Design review of a minibinder against a Mycolicibacterium neoaurum sensory transduction regulator

A lone arginine supplies the only positive charge in a largely hydrophobic site on the target, a sensory transduction regulator from Mycolicibacterium neoaurum.

Target sequence: MNLQERLAAVVEALLPATREEDGALTVHHDGTFASLRVVSVGEGLDMVSLNQILVWDQPLDDALRGIVAGHTRNTLLGTVSLIEKDESADVLLRYNFPASGLTDEALSTLIMMVLATGADVRRTLVA

Starting binder, 78 residues: SRFRELTERLGELQARFYNDFDPKKLSEYEREVREIYGELKKLRREEVDGRKIYYISIVLDGAADLKKVIEYLVRKSQ

Structure prediction before any mutation:
Amino acid sequence: MNLQERLAAVVEALLPATREEDGALTVHHDGTFASLRVVSVGEGLDMVSLNQILVWDQPLDDALRGIVAGHTRNTLLGTVSLIEKDESADVLLRYNFPASGLTDEALSTLIMMVLATGADVRRTLVA
Amino acid sequence: SRFRELTERLGELQARFYNDFDPKKLSEYEREVREIYGELKKLRREEVDGRKIYYISIVLDGAADLKKVIEYLVRKSQ
């Protein structure tokens, strides 16, 4: 079973997922939405790329910038970033990782830990 | 290639860390991830092809994320 098929099976066993036409899996977790995808980095090497939108269309101000900067420094599983769009902003979590050597159990646990991390960050932004 | 070697080493370290975590090996995990991370940064700095720089950057993000977790656990163990 290739990594893409393994990822789909693992994710679908964890929570409801939508398979997109391009092969990505979309999941919803505690108010966040994540896309999980196998990406090629050349030479037959693959990574899993997880991108999770935590909040969107938020008013952009210095308070939001400060909170997100703290999360960028302090988040262990993934990288939190602020995406500015004129007077509004989205906040994303990105996590790229090699997955071919992980057991299904470790892959499942890691994915859920990352999604929970993003949900924790979202909770600090909507409080 | 050196990029392939480093990416494979990262995957093997990730697997040892998450599949078979051994707290007695924390210092070893830290040394290994720091070496892989530093070598990937060097490789990206020397690269001139934009597509290859992008690929190295994806793998480097993975190394940085693993490095953060390992370094946190090392600090917590002290």

The binder's third helix crossed the target strands carrying that arginine, R94, along with V41, M47 and N96, and reached the loop around L76. Its first helix ran from target E43 and L45 past P98 to L110. All structures and outcomes here were computed, and none reflects a measured affinity.

1. V59I and K68R changed a binder valine resting on target V41 and M47 and a lysine hydrogen-bonded to the backbone of target T75 and G78. The variant was predicted to bind far worse than the start. Both positions kept their partners, and R68 added a hydrogen bond to target T79, so the contacts did not explain the loss.

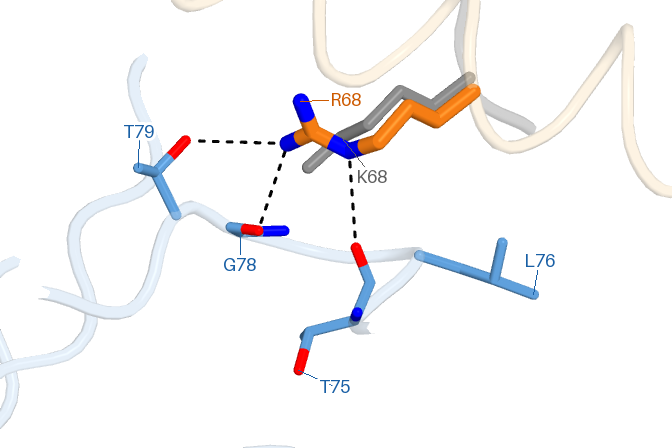
K68R beside target T75, G78 and T79, with the old side chain gray, the new one orange and target residues blue. Only one of the repeated predictions is pictured each time, with dashes for its possible hydrogen bonds; only those that persist from model to model count as bonds in the text.

2. R4K and T7I replaced two residues lying against target L45, the arginine also bonding to the E43 backbone. The modelled interface deteriorated sharply. K4 touched target E43 and L45 without that bond, while I7 reached V41 as well as L45. The larger isoleucine may have crowded this patch, but neither change was tested alone.

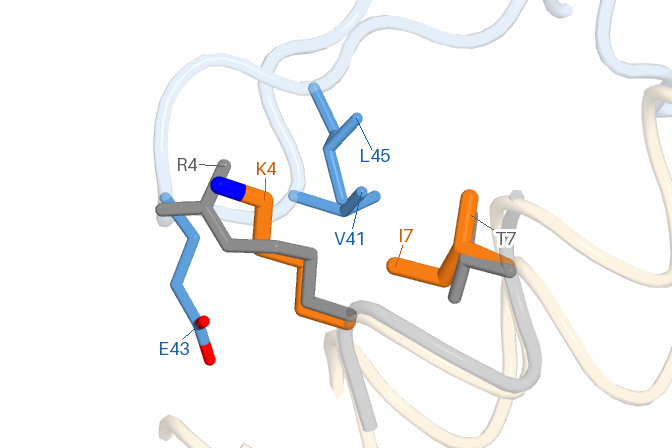
R4K and T7I with target V41, E43 and L45.

3. I58K altered an isoleucine touching target V41, M47 and N96, and D61E lengthened an aspartate that met N96 and formed a salt bridge with R94. Predicted binding was about the same, and the starting design stayed. K58 only grazed the target, while E61 kept the bridge and hydrogen-bonded to N96, possibly offsetting the lost packing.

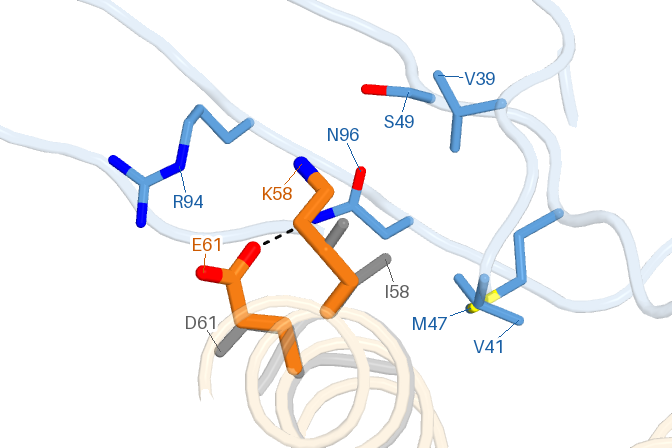
I58K and D61E near target V41, M47, R94 and N96.

4. E8R reversed a charge that just brushed target L45, and Y55N removed a ring lying on target V41 and G42. The modelled interface improved, and both changes were carried forward. R8 had no stable partner, and N55 still touched V41. Binder I58 gained a backbone hydrogen bond to target N96, and binder D61 and D65 gained packing and a salt bridge, respectively, with R94, although R4 lost its bond to target E43. The third helix may have settled better, though the credit belonged to the pair.

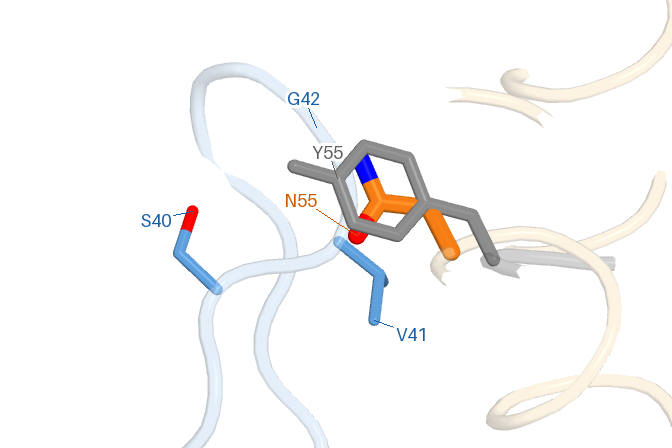
Y55N beside target S40, V41 and G42.

5. F3M, L10F and D61G changed the residues touching, respectively, target V41, P98, and the R94 and N96 pair. By the model, this variant was much less likely to bind than the best design so far. M3 and F10 kept their partners, but G61 scarcely reached R94, and binder D65 lost its bond to the target N96 backbone. Glycine may have loosened the helix, though the other changes could have contributed.

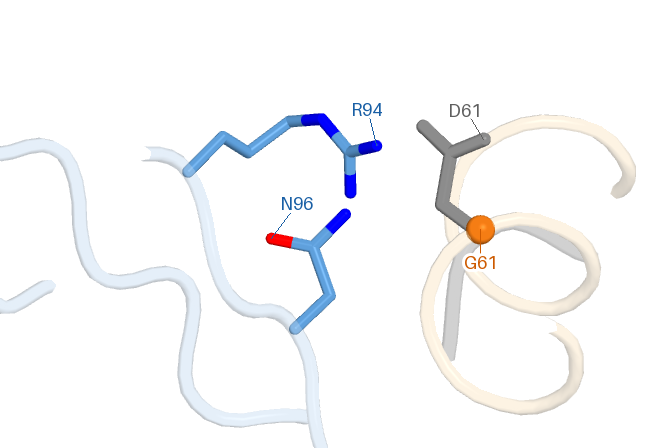
D61G with target R94 and N96.

6. T7V replaced a threonine on target L45, and G62A added a methyl group where glycine had hardly met target M47 and N96. The modelled interaction was essentially unchanged, and the pair was not adopted. V7 stayed on L45 and A62 settled against N96, but binder I58 lost its M47 contact and its bond to N96. Small gains and losses perhaps cancelled.

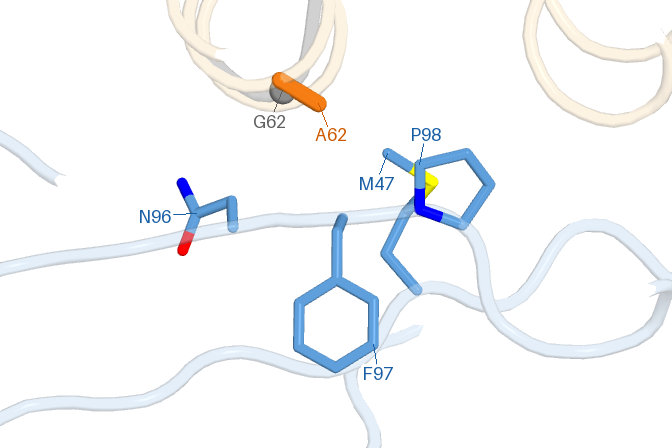
G62A near target M47, N96 and P98.

7. R4Y changed the arginine against target L45, while G62A again filled the space near target N96. The variant was predicted to bind about equally well and was set aside. Y4 lay against target E43 and L45, and A62 against N96. A ring could apparently stand in for arginine's long hydrocarbon stem.

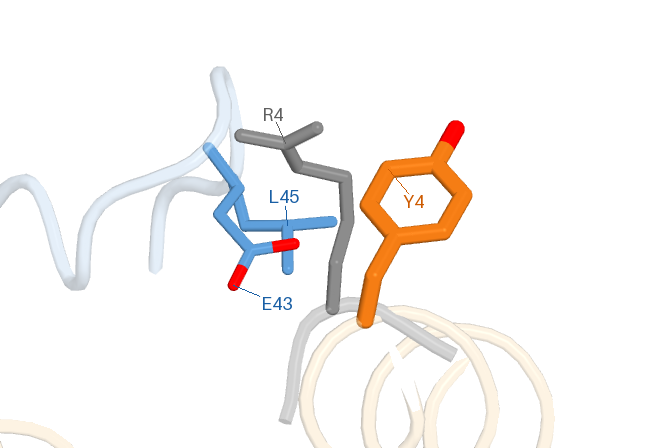
R4Y beside target E43 and L45.

8. R4D, L10A and N55R replaced side chains on target L45, P98 and V41, respectively. Predicted binding was far worse. The binder could not be placed confidently, leaving no new contacts to interpret. Shortening two side chains that covered nonpolar surface was a plausible cause, but N55R could not be excluded.

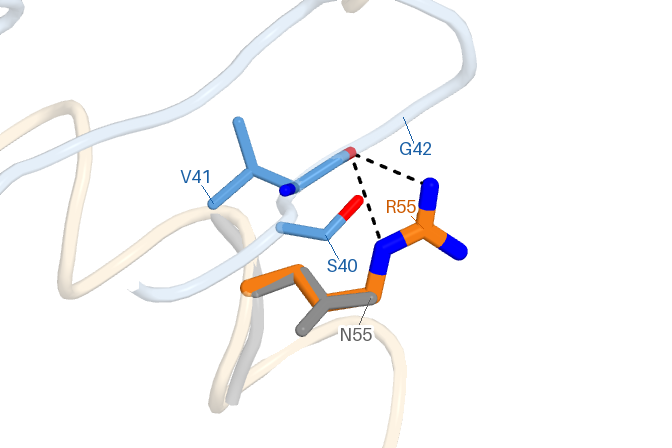
N55R with target S40, V41 and G42.

9. L10K, Y18I and Y72R changed the residues covering target P98, L110 and L76. The model rated the result much less likely to bind. No reliable arrangement of the complex emerged. Putting charges against proline and leucine may have been costly, although no single change could be blamed.

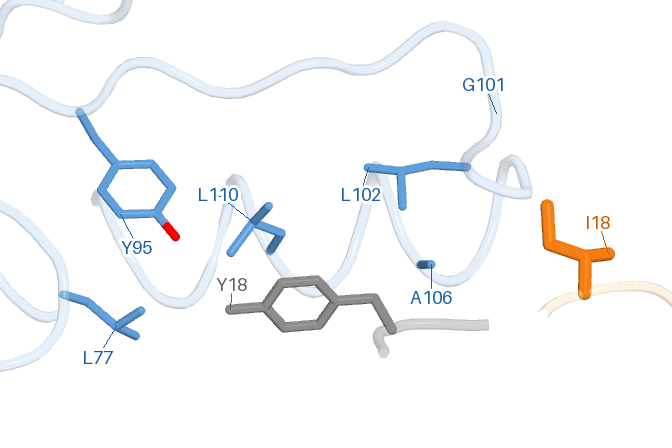
Y18I, laid onto the earlier design's pose, near target L102, A106 and L110.

10. Y18D removed the ring on target L110, and V69Y enlarged the valine on target L76. The modelled interface held level, and neither change was kept. D18 touched target L102 instead, while Y69 spanned L76 and L77. Wider coverage of that leucine loop might have compensated for the missing ring.

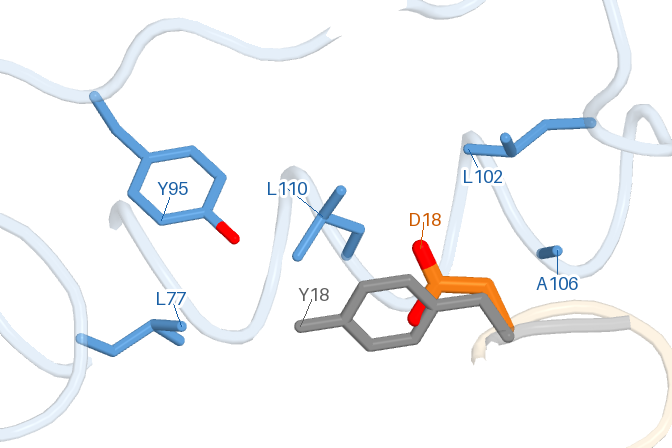
Y18D among target L102, A106 and L110.

11. Q14E charged a glutamine that touched target P98 and L102 and bonded to the P98 backbone, while D61I replaced the aspartate at target R94 and N96. The modelled interaction got weaker. Both positions kept their packing, but the P98 bond disappeared, as did the salt bridges from binder positions 61 and 65. An unpaired charge beside nonpolar residues may have hurt, as might a branched side chain at 61.

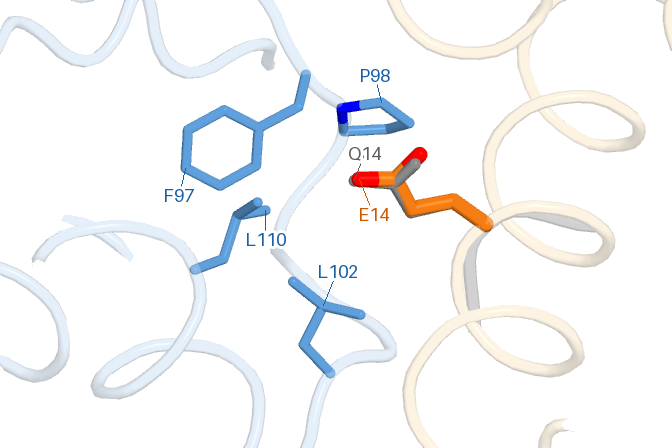
Q14E near target F97, P98 and L102.

12. I58E, D61W and V69D changed third-helix residues lying on target V41 and M47, on R94 and N96, and on L76. By the model, the variant was about as likely to bind, and it was not retained. E58 shifted to target V39, W61 covered R94 and N96, and D69 hydrogen-bonded to Y95. Binder N55 also found the target S40 backbone, suggesting that this helix could trade one set of contacts for another.

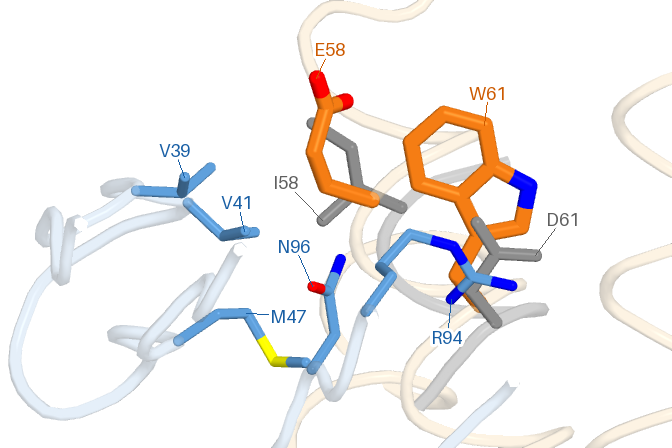
I58E and D61W with target V39, V41, R94 and N96.

13. R8L replaced an arginine with no lasting contact, Q14M the glutamine at target P98 and L102, and D61F the aspartate paired with target R94. Predicted binding hardly moved, so the best design so far stood. L8 reached target L45, M14 touched F97, P98 and L102, and F61 rested on R94. Nonpolar packing seemed able to replace the lost hydrogen bond and salt bridge.

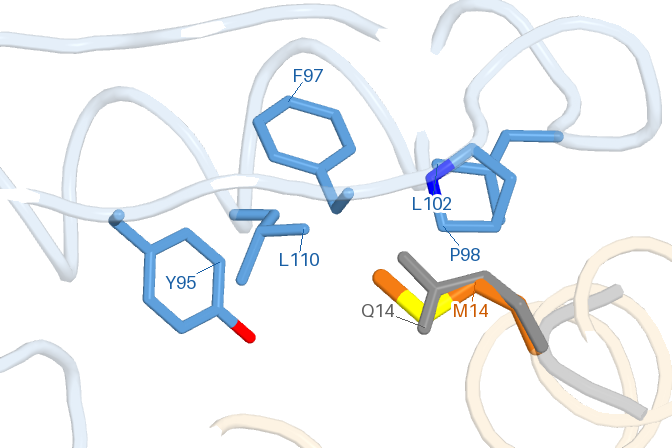
Q14M beside target F97, P98 and L102.

14. Y18K replaced the tyrosine on target L110, and K68E reversed the charge of the lysine bonded to target T75 and G78. The design was predicted to bind much worse. Its position on the target was uncertain. Glutamate cannot donate hydrogen bonds to backbone carbonyls as lysine does, which offered one explanation, though the charge at 18 may also have mattered.

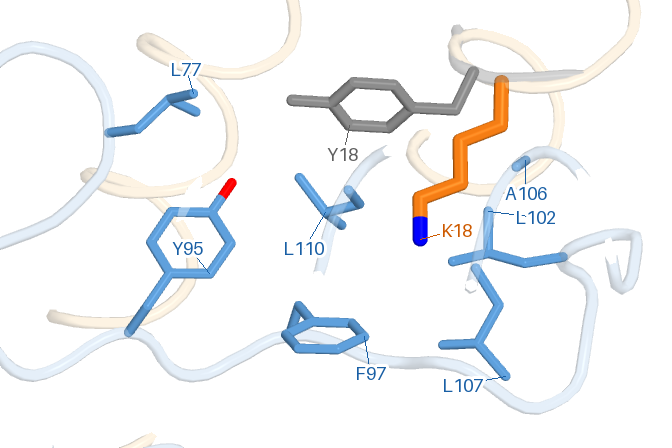
Y18K, laid onto the earlier design's pose, near target L102, A106 and L110.

15. T7V and G62A, beside target L45 and N96, returned with D65N. The aspartate had paired with target R94, touched Y95 and bonded to T79 and the N96 backbone. The modelled interaction got stronger, and all three changes were carried forward. V7 touched L45, A62 met N96, and N65 kept only the Y95 contact and backbone bond. Because the first two changes made no difference in trial 6, D65N accounted for the gain in this setting. A neutral amide, able to both donate and accept hydrogen bonds, probably suited the strand backbone better than a carboxylate.

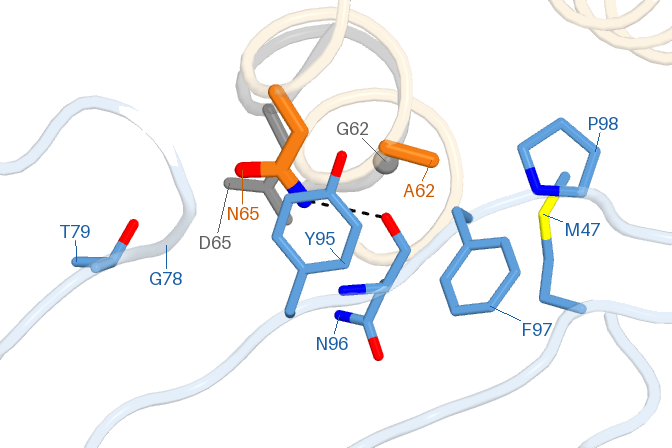
D65N and G62A with target M47, T79, Y95 and N96.

16. R4K, N65S and K68Y changed three residues bonded to target backbone, at E43, at N96, and at T75 and G78. The modelled interface deteriorated relative to the best design so far. K4 still touched target L45 and S65 touched Y95, but all those bonds were gone. Y68 lay on target T75 and L76 and bonded to the R73 backbone, apparently too little to compensate.

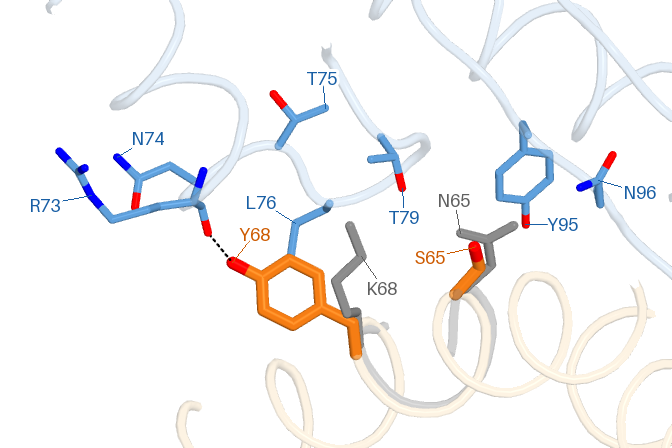
K68Y and N65S near target R73, T75, L76, Y95 and N96.

17. F3E replaced the ring on target V41 and L45, N19D the amide bonded to the backbone of target G101 and T103, and I58V the isoleucine on target V39, V41, M47 and N96. By the model, binding became far less likely. E3 had no stable contact, D19 held T103 but lost G101, and V58 kept only V41 and N96. Reduced hydrophobic coverage and the missing amide donor were both plausible causes.

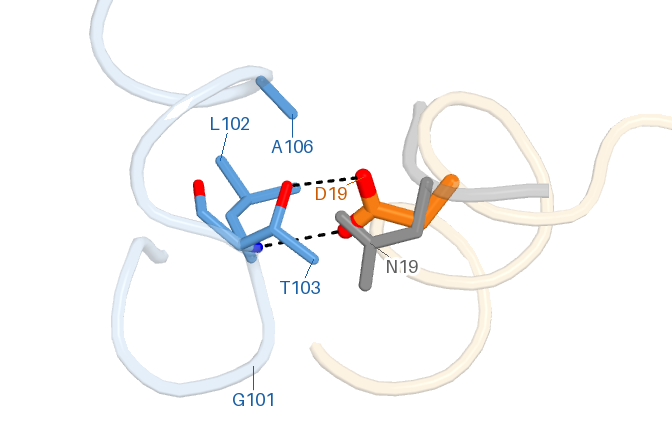
N19D beside target G101, L102 and T103.

The best design overall came from trial 15 and carried T7V, E8R, Y55N, G62A and D65N. It was predicted to bind far better than the start, with a confidently modelled interface.

Final sequence: SRFRELVRRLGELQARFYNDFDPKKLSEYEREVREIYGELKKLRREEVDGRKIYNISIVLDAAANLKKVIEYLVRKSQ

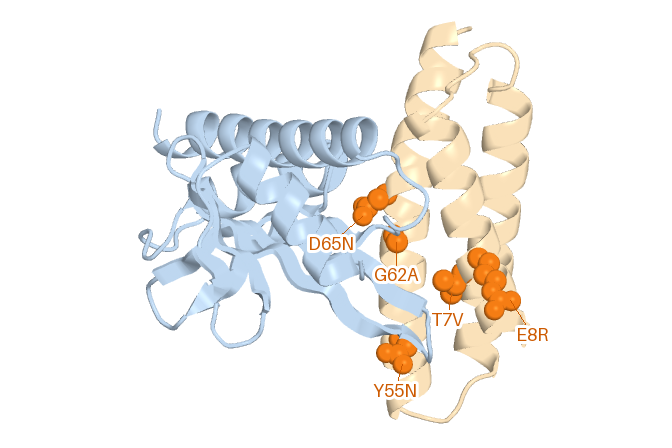
The whole final complex, with the target pale blue, the binder pale orange and side chains that differ from the start as orange spheres.

The predictions favored nonpolar cover for the target's hydrophobic patches: binder F3, V7, I58 and V59 around target V41, L45 and M47, binder L10 on P98, and binder V69 and Y72 on L76. They also favored hydrogen bonds to target backbone, from an amide at binder position 19, lysine at 68 and asparagine at 65, the best-isolated gain. Asparagine at 55 helped in combination with arginine at 8, and alanine fitted at 62.

The salt bridges to target R94 appeared replaceable, since variants with aromatic residues at binder position 61 held level. Positions 4, 14, 18, 58 and 69 also accepted quite different side chains in some combinations. The predictions argued against charges at 3, 10 or 72, acids at 14 or 19, isoleucine at 7, glycine or isoleucine at 61, and every replacement tried for K68, though each of these warnings came from changes made together with others.